The target is a bacterial PilZ domain-containing protein.

Target sequence: MDDNPKDYEERRRSLRVDLEAERVLVSWVDKDGIERNDDGVCIDLSRRGLLFEYRQPFALGELVEVTFNPGTDKQNTVQGQVCRCKESKAQSYHIAMQLI

Starting minibinder sequence: NINKEIQEILIEEYLKELEEIIRKLKNEKAKQLLELLIIFIENYPDKLKEEDIEYTLKSFVRYFRKYGLSEEEVKEIIKVIEGALKAAVKRNQ

Predicted structure:
Amino acid sequence: MDDNPKDYEERRRSLRVDLEAERVLVSWVDKDGIERNDDGVCIDLSRRGLLFEYRQPFALGELVEVTFNPGTDKQNTVQGQVCRCKESKAQSYHIAMQLI
Amino acid sequence: NINKEIQEILIEEYLKELEEIIRKLKNEKAKQLLELLIIFIENYPDKLKEEDIEYTLKSFVRYFRKYGLSEEEVKEIIKVIEGALKAAVKRNQ
């Protein structure tokens, strides 16, 4: 039973789309007062909260902005306050924030 | 737990003070941050730790300044925020 090369390529593309479907820009003001922007991954979004993955932790209570579709006509920014931060693995943190 | 009940009363008093500040404040973005803080304290007080207080306060100071509040407004508001956060941390002890 031979695999069709086109089917293999389509499966690989689908996996890549899944990995990049929830990319977001994470923005905050750091402890030195410097505005920071970096890439993160949105894991879950609801009316009351946002769960994202980022390579560094945030303290509870910190204010963070998350921008969806940055640089496009569908760009949307939400602001929240960190209510949970849990290390998932080395250099990977799951951050929950409450939205207005 | 008697300590928990005392601290919850203090938190409620600080939240009332924050609501008074919101009513008098003219800066809409600063109002939104205070409303977010009230919701945070109401929903997540048991997770807040002593070391979180300084980071939270500094974050609010930076945004209040960015939004154009005067230093006197910031100092007054931050005192109330600090009181609320300290009571929330003590509630967990």

All structures and binding effects described here are computed predictions, not measurements.

The first variant carries R62E in binder helix 3, where R62 rests against target V29, K31 and G33 and hydrogen-bonds to the backbone of D30 and K31. The predicted effect on binding, judged against the starting design, is a reduction. The variant cannot be placed reliably on the target, plausibly because glutamate cannot donate hydrogen bonds to backbone carbonyls. The starting design remains the current lead.

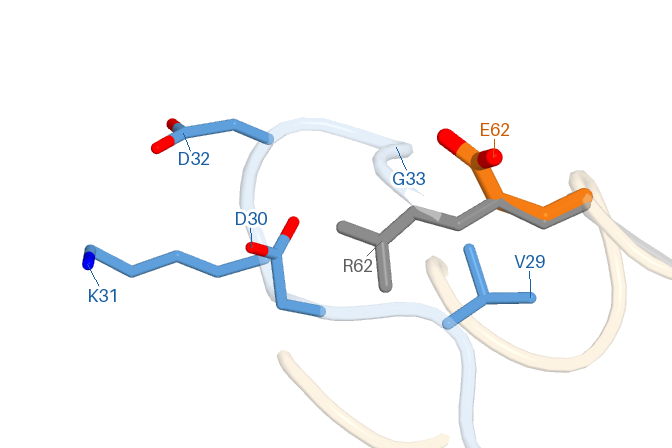
R62E laid onto the earlier design's pose near target V29 through G33, with the old side chain gray, the new one orange and target residues blue. Throughout, dashed lines are the polar contacts of just the one model drawn; the discussion ignores those that don't recur across predictions.

F40M+K47W alters helix 2, where F40 contacts target G61, Q81 and C83, and K47 lies near the similarly charged target R84. With these edits, the current lead is expected to remain the better binder. No dependable binding geometry emerges. Lost aromatic packing may outweigh any relief of charge repulsion, but this variant does not separate the edits.

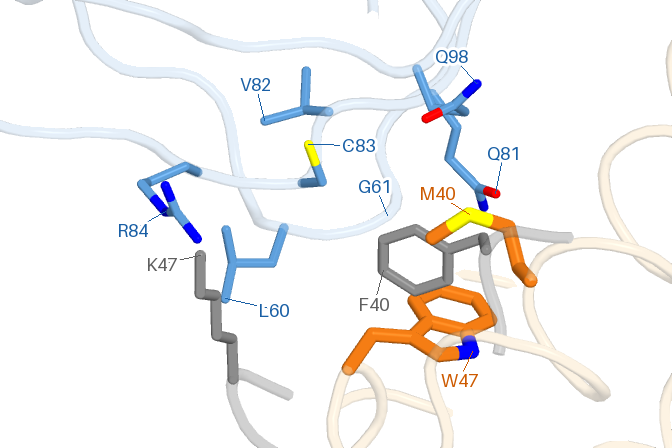
F40M+K47W with target residues including G61, Q81, C83 and R84.

L33D+D52N replaces a helix 2 leucine touching target L63 and Q79 and a helix 3 aspartate touching target L60. The computed call on binding is unfavorable. The bound arrangement is uncertain. Placing a carboxylate against the nonpolar target L63 is a likely cost, although D52N may contribute.

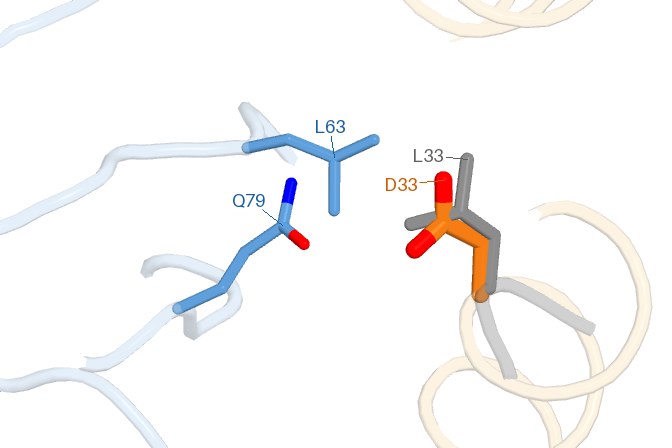
L33D laid onto the earlier design's pose beside target L63 and Q79.

L37Y+T56F changes helix 2 residue L37, which grazes target Q81, and helix 3 residue T56, which hydrogen-bonds to the target L60 backbone and sits against G61. The pair is predicted to weaken binding, and it yields no trustworthy complex. Both edits add bulk, and phenylalanine also lacks the threonine hydroxyl, so crowding or a lost hydrogen bond could be responsible.

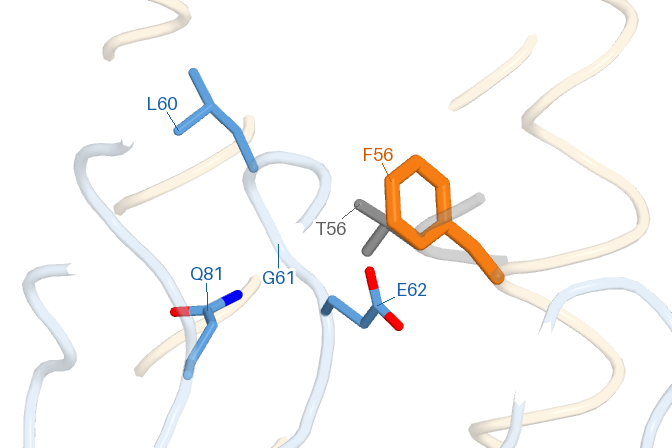
T56F with target L60, G61, E62 and Q81.

I39D+L48V edits I39, which leans on target Q98 from helix 2, and loop residue L48, which just reaches target L60. Together the edits are expected to lower affinity. The binder's placement is unresolved, leaving open whether the new charge or the smaller, branched loop residue matters more.

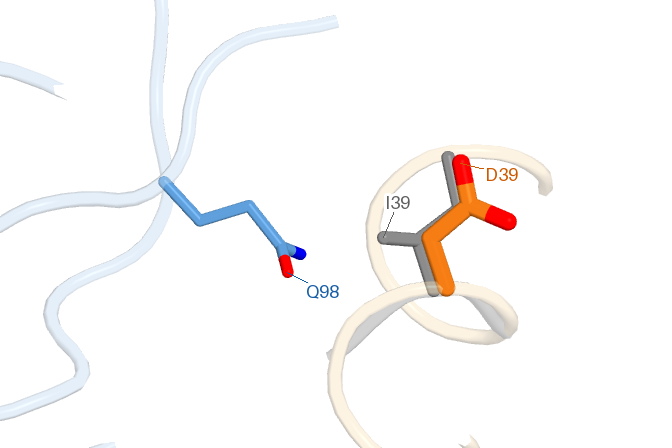
I39D laid onto the earlier design's pose next to target Q98.

I39T changes only that isoleucine against target Q98. Its modelled effect on binding is an improvement, and the variant becomes the current lead. T39 makes only marginal contact with Q98, so the contacts do not explain the gain. A small, neutral polar group may simply suit this edge of the interface.

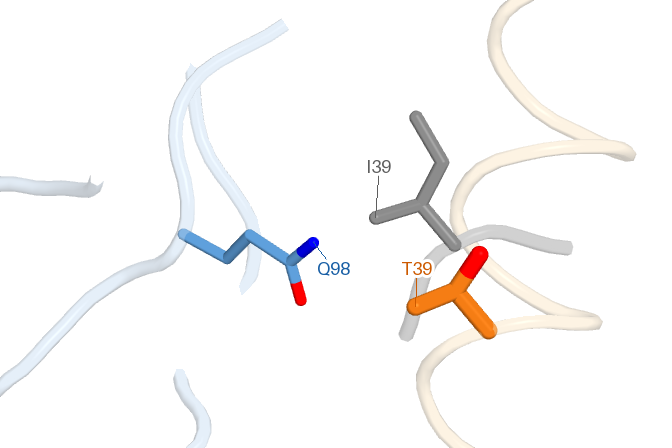
I39T beside target Q98.

K58R+R62H alters helix 3. In the current lead, K58 hydrogen-bonds to the target K31 backbone, while R62 contacts target V29 and forms a salt bridge with E35. With both edits, the variant is predicted to outperform the current lead by a wide margin, and both are carried forward. R58 keeps the backbone bond and adds packing against target K31 and G33. H62 stays against target V29 and E35, with a hydrogen bond in place of the salt bridge. The broad guanidinium group and the compact imidazole may each fit better, but neither edit can be credited alone.

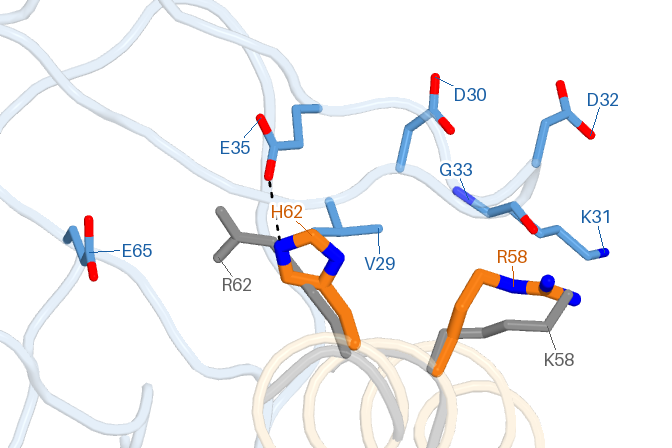
K58R+R62H with target residues including V29, K31, G33 and E35.

D52S shortens a helix 3 residue that lies against target A59 and L60 and hydrogen-bonds to the L60 backbone. The prediction for binding is unfavorable. S52 retains the hydrogen bond but gives up the packing, and binder F40 and L48 also lose touch with target L60. Looser coverage of this target loop probably outweighs the new contacts elsewhere with target V82 and Q98.

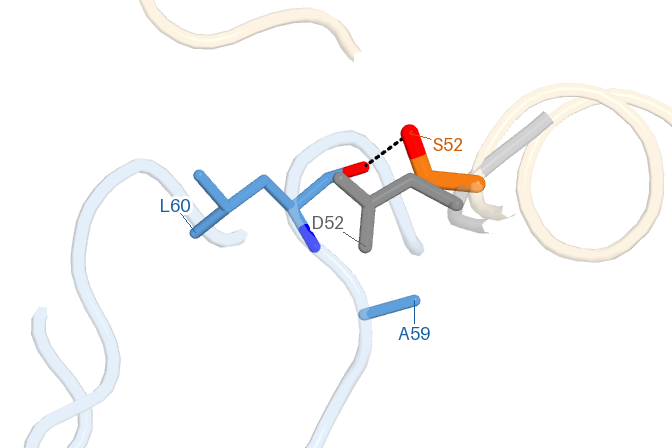
D52S beside target A59 and L60.

E54Y replaces a helix 3 glutamate that rests on target K31 and forms a salt bridge with it. The edit is predicted to strengthen binding and joins the current lead. Y54 itself only brushes K31. However, binder R58 moves its hydrogen bond from the backbone of target K31 to that of V29 and settles against D30, while binder K66 gains a salt bridge with target E35. The benefit therefore seems indirect, with release of K31 perhaps letting the neighbouring side chains seat better.

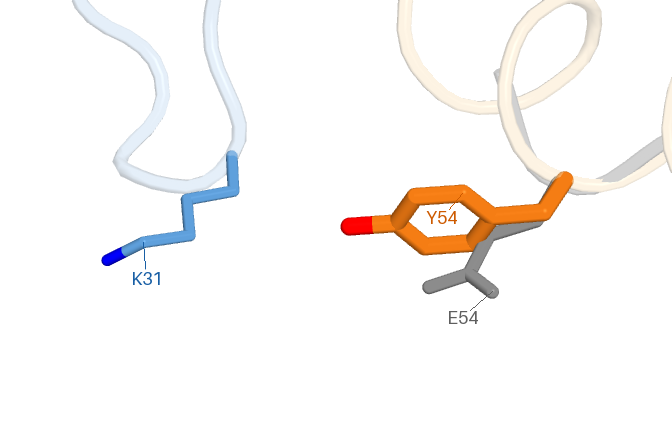
E54Y next to target K31.

Y63E removes a helix 3 ring that lies across target L63 and E65. It is expected to lower affinity sharply. Binder E63 still touches target L63 but brings a negative charge close to E65, making repulsion and reduced nonpolar coverage the likely causes. Binder R58 also leaves target V29 and D30, and the salt bridge from binder K66 is lost.

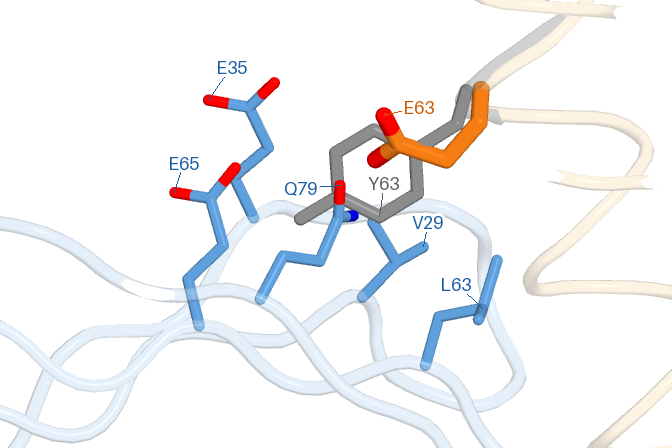
Y63E with target V29, E35, L63, E65 and Q79.

F40M, now on its own, replaces the helix 2 ring that contacts target L60, G61, Q81 and C83. Relative to the current lead, the computed effect is a reduction in binding. M40 reaches G61 and Q81 but no longer L60 or C83, which suggests that a flexible chain cannot span this patch as a flat ring does.

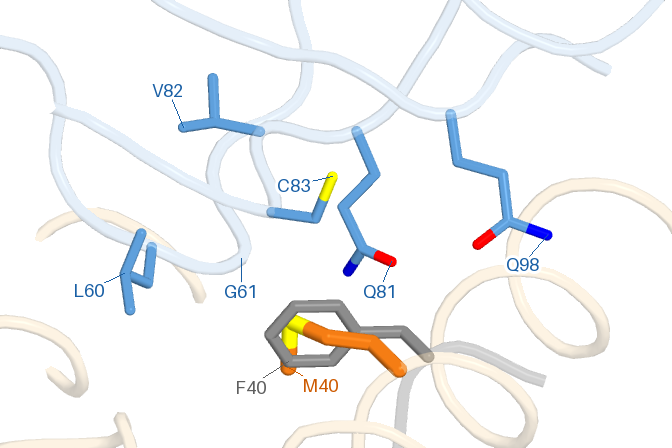
F40M with target residues including L60, G61, Q81 and C83.

H62K exchanges the histidine that sits against target V29 and hydrogen-bonds to E35. If the edit is made, the current lead is predicted to be by far the better binder. K62 touches both residues and forms a salt bridge with E35, yet binder R58 loses target V29 and D30, and binder F60 loses target Q81. Since the arginine form also had this salt bridge, shape and hydrogen-bond geometry appear to matter more here than a positive charge.

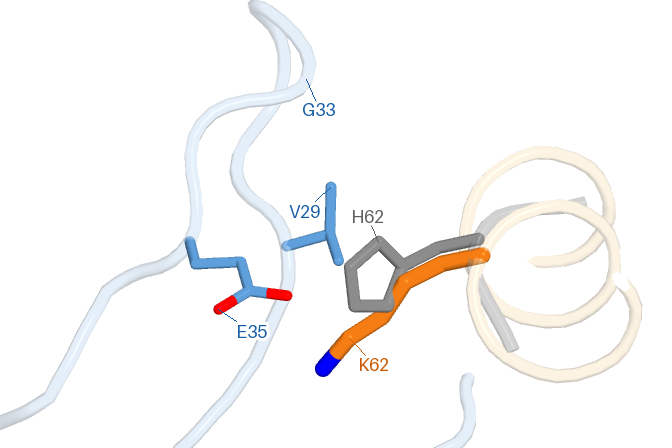
H62K beside target V29, G33 and E35.

L33H+Y44F edits helix 2, where L33 touches target L63 and Y44 touches target C83. The modelled verdict on binding is unfavorable. H33 keeps L63 and also reaches target Q79 and I100, while F44 stays on C83. A polar ring may be a poor substitute for leucine despite its wider reach, although the missing tyrosine hydroxyl could also matter.

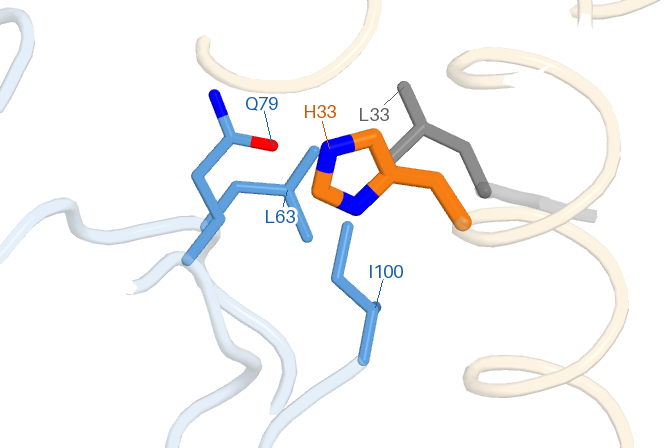
L33H with target L63, Q79 and I100.

F60A truncates a helix 3 side chain that presses on target L63 and Q81. The edit is predicted to weaken binding. A60 scarcely reaches L63 and loses Q81, and binder T56 no longer bonds to the target E62 backbone. Removing the ring probably leaves a gap in the middle of the interface.

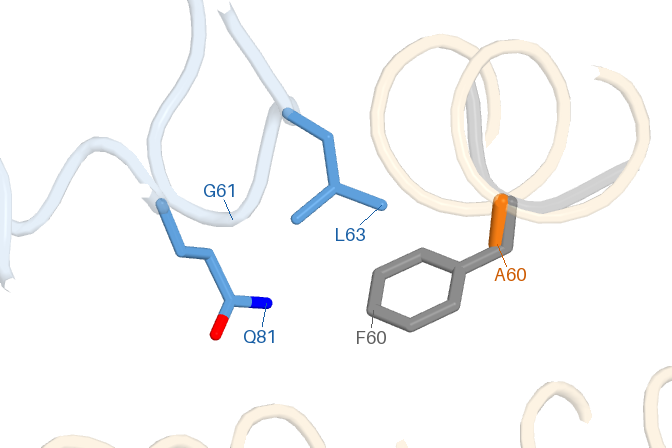
F60A with target G61, L63 and Q81.

S59A removes the hydroxyl from a helix 3 serine that touches target L63 and hydrogen-bonds to its backbone. Affinity is expected to fall steeply. Binder A59 keeps the packing but loses the hydrogen bond, and the bond from binder T56 to target E62 also disappears. So large an effect from so small a change suggests that the hydroxyl holds the helix in register with the target strand.

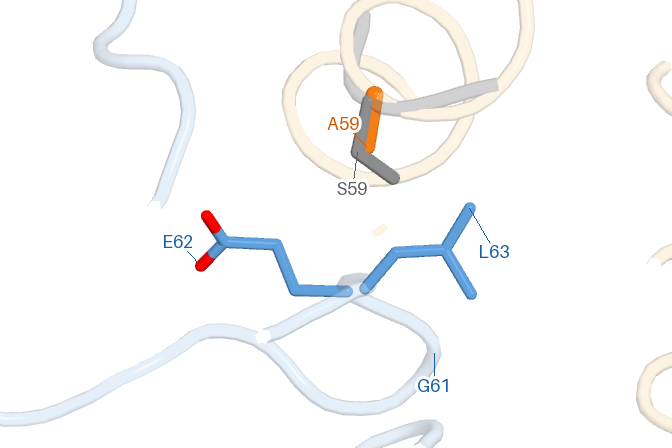
S59A beside target G61, E62 and L63.

R58Y replaces the helix 3 arginine that hydrogen-bonds to the target V29 backbone and lies along D30 and K31. The predicted effect against the current lead is a large reduction in binding. Y58 retains only the K31 contact. A rigid ring presumably cannot deliver a hydrogen-bond donor to the backbone as the long, flexible arginine does.

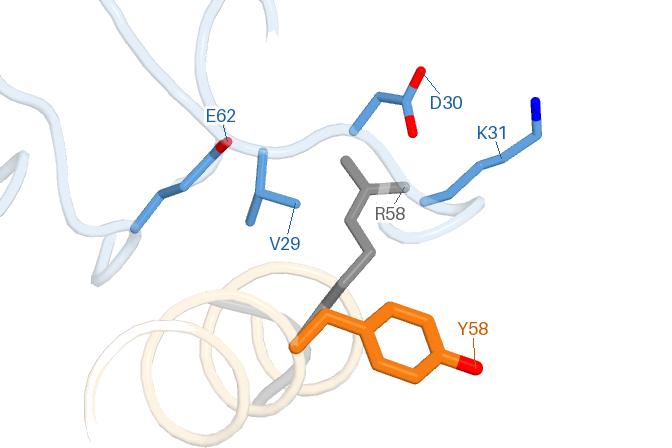
R58Y with target V29, D30, K31 and E62.

S59K puts lysine in place of the serine bonded to the target L63 backbone. With this edit, the current lead is expected to remain much the better binder. No reliable bound arrangement is found. Lysine probably has too little room here and, like alanine, lacks the short hydroxyl that meets the strand.

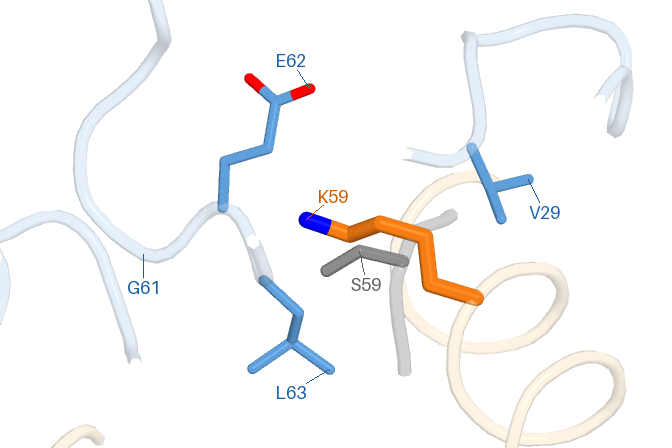
S59K with target V29, G61, E62 and L63.

T56N changes the helix 3 threonine that rests on target G61 and hydrogen-bonds to the backbone of L60 and E62. The computed call on binding is strongly unfavorable. N56 keeps the L60 bond and G61 contact but trades the E62 bond for one to target Q81, and binder R58 shifts toward target K31 and D32. Read alongside the variant containing T56F, this suggests that the site needs a compact hydroxyl group able to bridge the backbone on either side of G61.

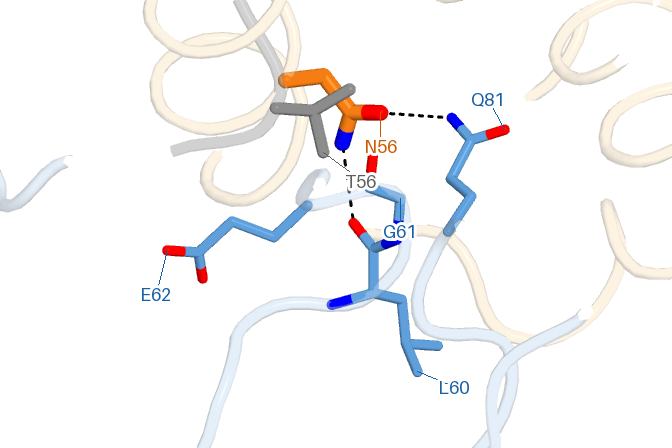
T56N with target L60, G61, E62 and Q81.

K66D reverses the charge of the helix 3 lysine that forms a salt bridge with target E35. The edit is expected to lower affinity greatly. D66 makes no persistent contact with the target, and binder R58 loses target V29 and D30. The likely cause is loss of the ion pair, perhaps compounded by repulsion from E35.

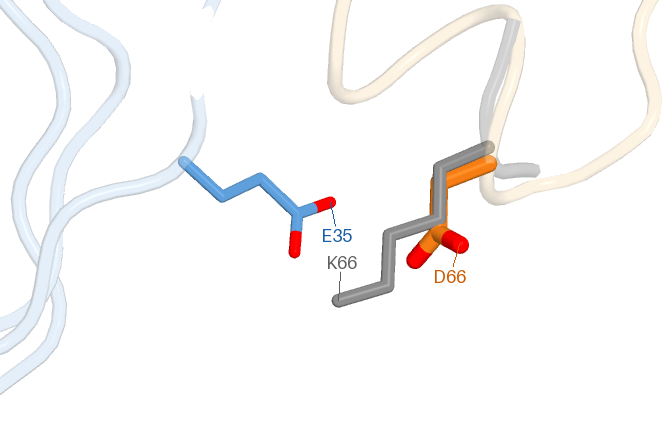
K66D near target E35.

The best design overall carries I39T+E54Y+K58R+R62H. It is predicted to bind far better than the starting design, and its interface is modelled with confidence.

Final sequence: NINKEIQEILIEEYLKELEEIIRKLKNEKAKQLLELLITFIENYPDKLKEEDIYYTLRSFVHYFRKYGLSEEEVKEIIKVIEGALKAAVKRNQ

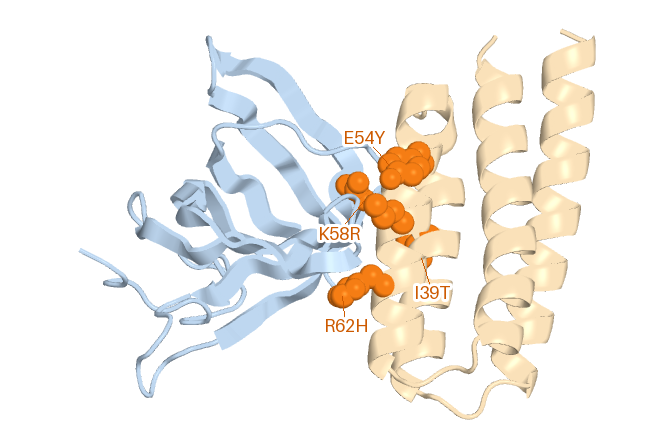
The whole final complex, with the target pale blue, the binder pale orange and the side chains that differ from the start as orange spheres.

For this target, the predictions favor a binder that lays small hydroxyl side chains along the backbone from target L60 to L63. Binder T56 and S59 fill that role, and even conservative replacements carry large predicted costs. Around them, the predictions favor aromatic rings at binder positions 40, 60 and 63, which together cover target L60, L63, Q81 and C83. Aspartate is preferred to serine at binder position 52, and leucine appears to suit position 33, though it is changed only in paired edits.

Along target V29 to E35, the favored binder residues are arginine at 58 to reach the backbone, histidine at 62 to fit against V29 and E35, and lysine at 66 to pair with E35. At the margins, binder T39 and Y54 are preferred despite making little contact, so an extra contact or salt bridge is not in itself a predicted gain. The predictions argue against acidic residues at binder positions 62, 63 and 66, against added bulk or a lost hydroxyl at 56 and 59, and against giving up the rings that cover the target's nonpolar surface.